# Exploring a minibinder interface with a cupin protein

Our target is an (S)-ureidoglycine aminohydrolase cupin domain-containing protein from Pseudomonadaceae: MSIVRIPASAPLTFGEAITLGSSEQELVAQARIAAHLELPDARGSVGVWECSPGSFRRQVVQAEYSYIVSGAGCFTPDTGESVNFSAGDALYFPANSQGTWVIHQNLRKTYLILE

We begin with this 91-residue minibinder: NEDEEKREIARGILKEVKERVSPESFDKFIEDAQARVGSGDHKILAAIQSPEFYNALLNEDEEARFRILQKLTLREARRLFKIVRSAAKKQ

Folding the sequences together gives this model.
């Protein structure tokens, strides 16, 4: 497998937006992905994720490492203290993390999701 | 073969939902399934949000569920099954 460049800070062609969270909220988060690549042997995936302001739940089995390229938000675990983040921060979500995302400013992150 | 496994997954999805999800908790089950989809799995998320998926489960339409899985790779279909099973168990 050759080295793959993921141009996380560049203009990108994103796929269709998809709604996250309840449509009854004042702000309904809209997420899109770009540069998505499935890793060999089903080991995980990499790519770029962008999301407009809003709130939504996370209850994902897969662990994730992400770097915040732009924007700001907060993740509040179901148990534990909230974590605020903005451009320049990296986040590590252990497998089976549970909590709530709040996106404050249109957020772009590059991710590595581990199977 | 891949089609045969996808048909087994389609049957398994219905089985998990019927065993654990009541009519009154069905919408909550869908919300919980959506929350379990990771950042890169937008095809899986789109499937869960689709009217076709909702109706295929309510009407017990195996061919409709299979057609939804045909839009996914086998790996994605296996992932969808794990997500559905996990969300159904929460109910």
């Amino acid at each position: 497998m050759s080295i793959v460049r993921i141009p996380a800070s560049a203009p990108l062609t994103f796929g269709e937006a998809i709604t996250l969270g309840s449509s009854e909220q004042e702000l309904v988060a809209q997420a899109r992905i770009a540069a998505h690549l499935e890793l060999p042997d089903a080991r995980g995936s990499v790519g770029v994720w962008e999301c407009s302001p809003g709130s939504f739940r996370r209850q994902v089995v897969q662990a994730e490492y992400s770097y915040i390229v732009s924007g700001a938000g907060c993740f509040t675990p179901d148990t534990g203290e909230s974590v605020n983040f903005s451009a320049g921060d990296a986040l590590y979500f252990p497998a089976n993390s549970q909590g709530t995302w709040v996106i404050h400013q249109n957020l772009r992150k590059t991710y590595l999701i581990l199977e | 073969n891949e089609d045969e496994e996808k048909r087994e997954i389609a049957r398994g999805i219905l089985k998990e939902v019927k065993e654990r999800v009541s009519p009154e908790s069905f919408d909550k089950f869908i919300e919980d399934a959506q929350a379990r989809v990771g950042s890169g799995d937008h095809k899986i998320l789109a499937a869960i949000q689709s009217p076709e998926f909702y109706n295929a489960l309510l009407n017990e339409d195996e061919e409709a569920r299979f057609r939804i899985l045909q839009k996914l790779t086998l790996r994605e279909a296996r992932r969808l099954f794990k997500i559905v099973r996990s969300a159904a168990k929460k109910q």

Let's walk across the site. The binder's helix 2 lies against target Arg57 and Gln59. In the following loop, binder Ser39 reaches target Trp49, Glu64 and Lys109. Helix 3 covers a largely hydrophobic patch around target Ile18 and Ile33, while helix 6 faces the target's acidic Glu38.

Every structure and effect here is computed, with no experimental confirmation. At each step we make substitutions in the best design so far, our working design, and compare the two.

## Step 1: D41L

It seems that D41L, placed in the starting design, is very unfavorable to predicted binding. Binder Asp41 sits in the loop near target Glu38, so we might expect removing its charge to relieve repulsion. Yet the leucine variant has no reliable bound arrangement, which that contact doesn't explain.

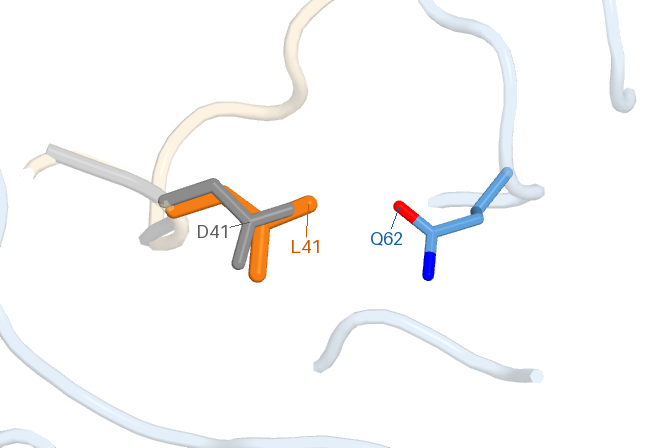
D41L near target Gln62, with the old side chain gray, the new one orange and the target blue. Dashes in these pictures mark polar contacts in a single prediction; the discussion ignores those that don't recur across predictions.

## Step 2: R75N

Compared with the working design, R75N produces tighter predicted binding. On helix 6, binder Arg75 forms a salt bridge with target Glu38 and rests against target Ala42; asparagine merely grazes that alanine. The salt bridge appears dispensable, though the contacts don't account for the gain. We carry R75N forward.

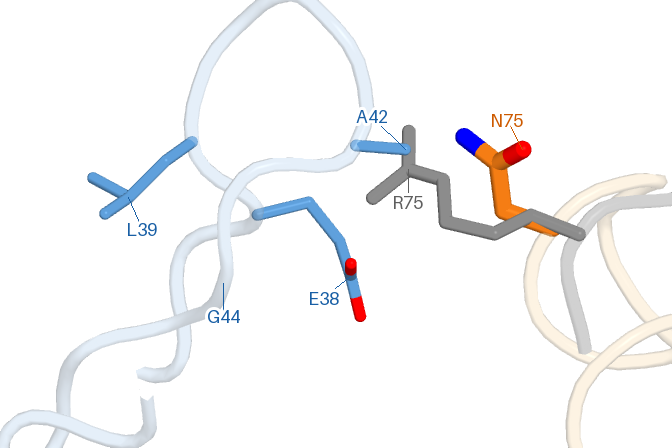
R75N beside target Glu38 and Ala42.

## Step 3: H42L+L45F+Q49N

With H42L+L45F+Q49N, the binder likely ranks far below the working design. All three original helix 3 residues touch target Ile18, and binder Gln49 also hydrogen-bonds to the backbone of target Thr19. The variant cannot be placed with confidence. Phenylalanine may crowd the patch, or asparagine may fall short, but we can't separate the effects.

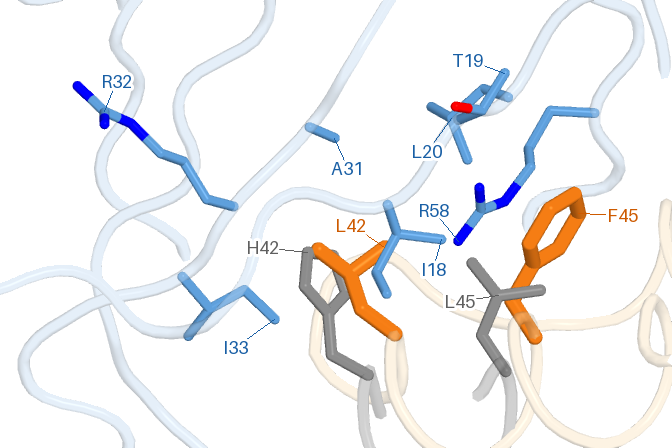
H42L and L45F around target Ile18, Ala31 and Ile33.

## Step 4: S39H+E60Q+R85K

It seems that S39H+E60Q+R85K is strongly unfavorable to modelled binding. Binder Glu60 and Arg85 have no consistent target partners, whereas Ser39 hydrogen-bonds to target Glu64 and Lys109. No convincing complex emerges. The bulky histidine is our natural suspect, although this step doesn't isolate it.

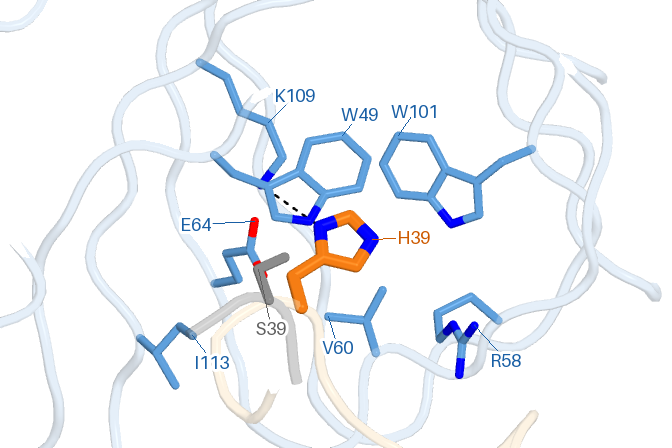
S39H among target Trp49, Glu64 and Lys109.

## Step 5: E76N

E76N produces much looser predicted binding than the working design. Binder Glu76, on helix 6, lies near the like charge of target Glu38, yet neutralizing it leaves the binder's position uncertain. The contacts offer no reason why.

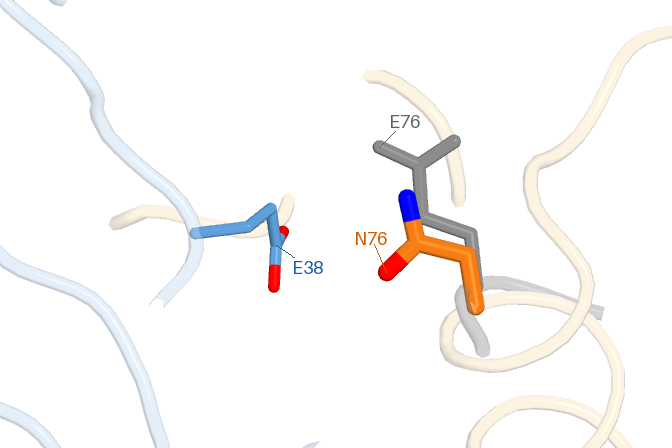
E76N beside target Glu38.

## Step 6: D41Y

With D41Y, the binder is expected to rank far below the working design. Tyrosine, like leucine, removes the charge near target Glu38 and yields no dependable placement. Perhaps the loop needs aspartate's small size or its particular hydrogen bonding.

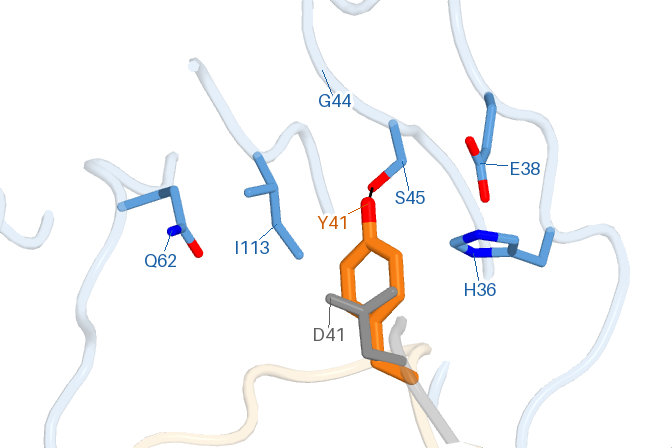
D41Y near target His36, Glu38 and Gln62.

## Step 7: A35G+R36P+G40A

A35G+R36P+G40A appears very unfavorable to computed binding. Binder Ala35 and Arg36 both hydrogen-bond to target Gln59, and binder Gly40 brushes target Ile33, His36, Tyr111 and Ile113. Afterward, we have no trustworthy complex to inspect. Glycine and proline could destabilize helix 2, and position 40 may lack room for a methyl group.

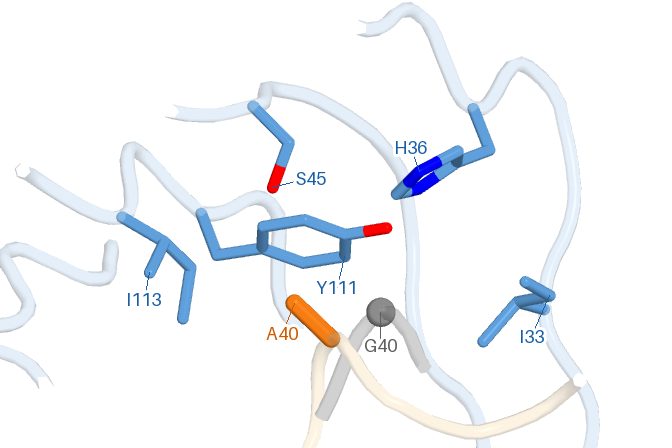
G40A among target Ile33, His36, Tyr111 and Ile113.

## Step 8: S39H+G40F+L45M

Against the working design, S39H+G40F+L45M produces far looser modelled binding. Two small loop residues acquire rings, methionine replaces a leucine touching target Ile18, and the binder finds no clear seat. Crowding at the loop is plausible, though any of the three could contribute.

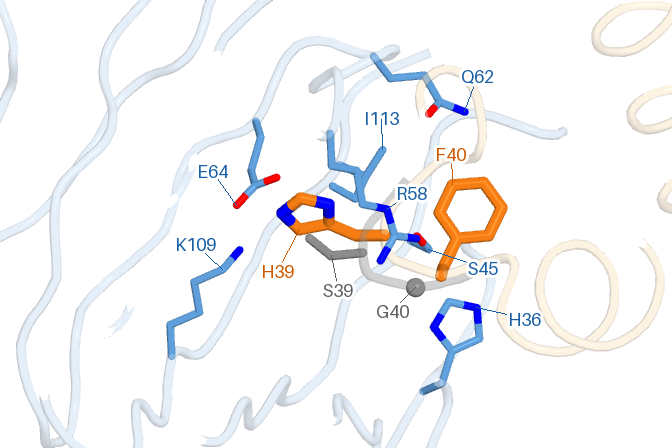
S39H and G40F near target His36, Glu64 and Lys109.

## Step 9: R36Y+H42Q+Q49N

With R36Y+H42Q+Q49N, the binder likely falls far below the working design. These substitutions alter the partners of target Gln59, the Ile18 patch and Thr19 all at once, and the resulting placement is too uncertain to interpret. Q49N has now appeared in two losses, but never alone.

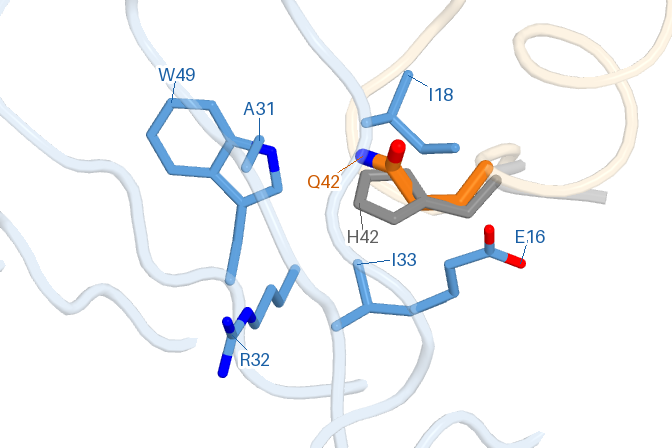
H42Q beside target Ile18, Ala31, Arg32 and Ile33.

## Step 10: A35E+H42L

It seems that A35E+H42L is highly favorable to predicted binding. Binder Glu35 keeps the backbone hydrogen bond to target Gln59 and adds packing and a salt bridge with target Arg57. Binder Leu42 touches the same target residues as histidine did, and may suit their largely nonpolar surface better.

Either substitution could drive the gain, which comes even though binder Gln49 leaves target Ile18 and binder Arg79 loses a salt bridge to target Glu115. Evidently H42L, also part of step 3, can be accommodated. We keep both substitutions.

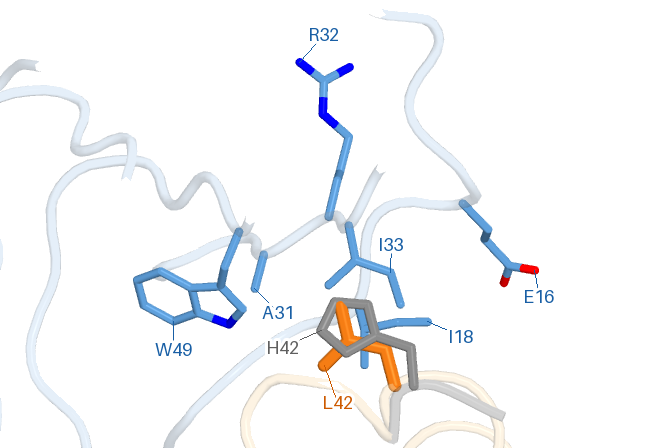
H42L beside target Ile18, Ala31, Arg32 and Ile33.

## Step 11: E35T+G38S+R65L

Compared with our updated working design, E35T+G38S+R65L produces much tighter predicted binding. Binder Thr35 gives up the salt bridge but stays against target Arg57 and adds a hydrogen bond to target Gln59. Binder Ser38 reaches target Ile113, where glycine made no lasting contact. Position 65, on helix 5, has no regular target partner before or after.

Elsewhere, binder Asp32 takes over from Arg36 in hydrogen-bonding to target Gln59. Target Glu115 regains its bridge with binder Arg79 and now also lies near binder Asp41. We can't assign individual credit, and all three substitutions go forward.

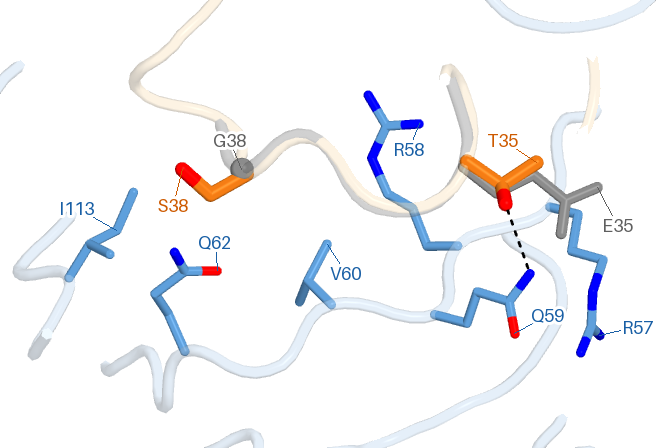
E35T and G38S with target Arg57, Gln59 and Ile113.

## Step 12: N75L

With N75L, the binder likely ranks alongside the working design. Leucine settles against target Ala42, which asparagine only skims, but the extra contact appears to add little. We retain Asn75.

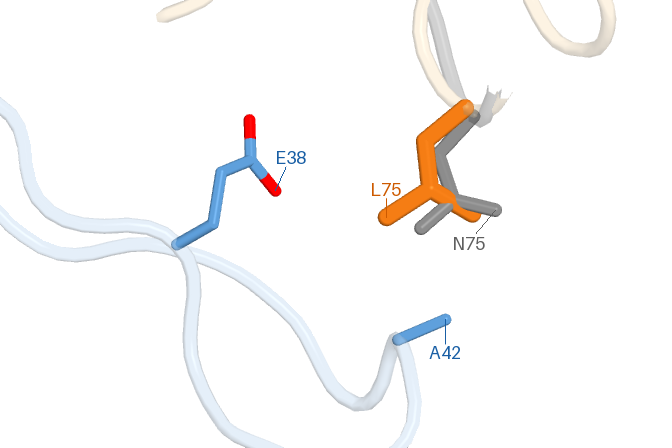
N75L beside target Glu38 and Ala42.

## Step 13: L42M+L45E+Q49L

L42M+L45E+Q49L seems very unfavorable to modelled binding. Binder Met42 preserves leucine's contacts, and Glu45 even gains a salt bridge to target Arg58. However, binder Leu49 cannot make glutamine's hydrogen bond to target Thr19, and the bridge to target Glu115 disappears. Those losses, or the cost of putting a charge against target Ile18, may outweigh the new pairing.

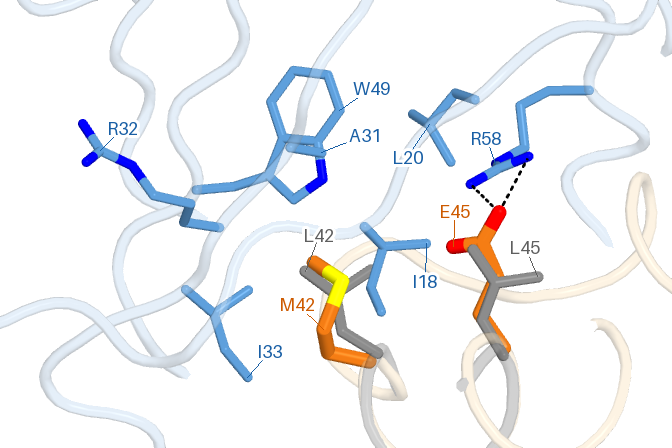
L42M and L45E with target Ile18, Ile33 and Arg58.

## Step 14: S38T+A46L+Q49R

S38T+A46L+Q49R produces far looser computed binding than the working design. Binder Leu46 sits more fully against target Ile18 than alanine did, and binder Arg49 keeps the bond to target Thr19. But binder Thr38 meets target Gln62 instead of Ile113, and binder Thr35 leaves target Arg57. The added bulk may shift the binder's fit.

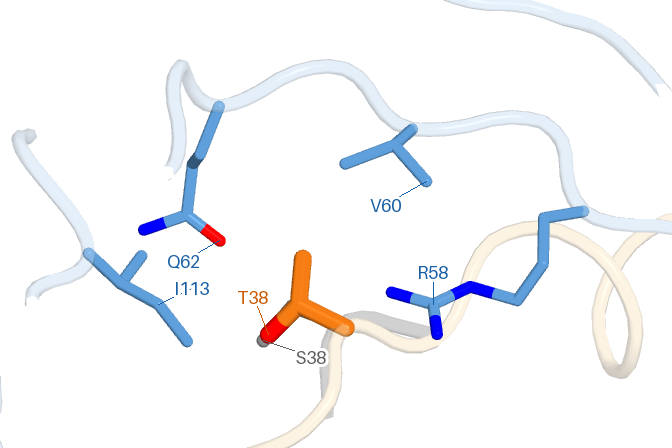
S38T near target Gln62 and Ile113.

## Step 15: R36H+V37D+S39T

With R36H+V37D+S39T, the binder is predicted to rank far below the working design. Locally, things look attractive: His36 hydrogen-bonds to target Gln59, Asp37 adds a salt bridge to target Arg58, and Thr39 keeps serine's bonds while touching target Tyr111. Meanwhile, binder Asp32 and Thr35 each lose a hydrogen bond to target Gln59, and Thr35 parts from target Arg57. Those helix 2 contacts may matter more.

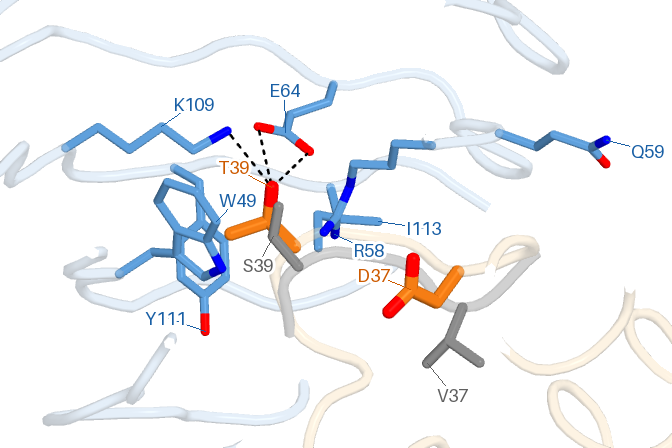
S39T and V37D among target Trp49, Arg58, Glu64 and Lys109.

## Step 16: S39H

It seems that S39H alone is strongly unfavorable to predicted binding. Histidine retains target Trp49 and Lys109 and reaches target Arg58 and Trp101, but loses the hydrogen bond to target Glu64. The contacts of binder Asp32 and Ser38 go too. This suggests a pocket suited to a small hydroxyl side chain, consistent with steps 4 and 8.

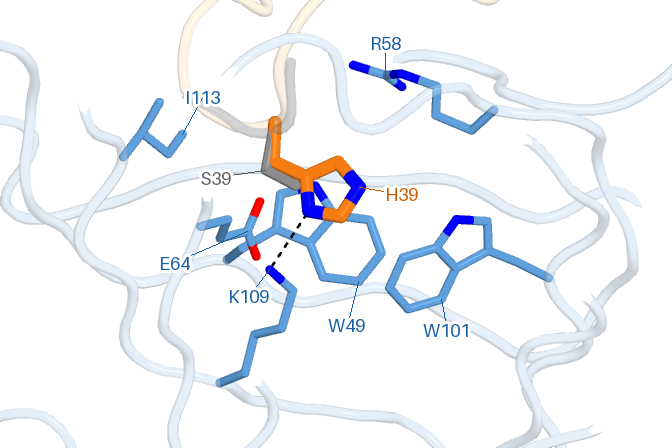
S39H among target Trp49, Glu64, Trp101 and Lys109.

## What this target wants

Our best design comes from step 11 and is predicted to bind far better than the start. It carries A35T+G38S+H42L+R65L+R75N: NEDEEKREIARGILKEVKERVSPESFDKFIEDAQTRVSSGDLKILAAIQSPEFYNALLNEDEEALFRILQKLTLNEARRLFKIVRSAAKKQ

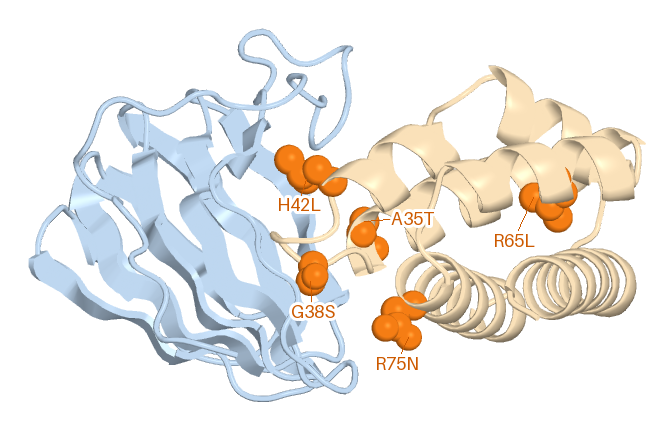
The final complex, with the target pale blue, the binder pale orange and side chains that differ from the start as orange spheres.

So what do the predictions favor? On helix 2, they favor polar partners for target Gln59, here Asp32 and Thr35. In the loop, they favor small residues: Ser38 against target Ile113, Gly40, and most clearly Ser39, bonding to target Glu64 and Lys109. On helix 3, they favor Leu42 and Leu45 over the hydrophobic patch, with a hydrogen-bond donor at 49 for target Thr19. On helix 6, either asparagine or leucine serves at 75, while Arg79 pairs with target Glu38 and Glu115. Remember that many of these preferences come from grouped substitutions.

The predictions argue against enlarging the loop residues, and against replacing binder Asp41 or Glu76 merely because a like charge is nearby. They also caution us against adding a salt bridge at the expense of existing hydrogen bonds: both variants that gain one with target Arg58 fare far worse.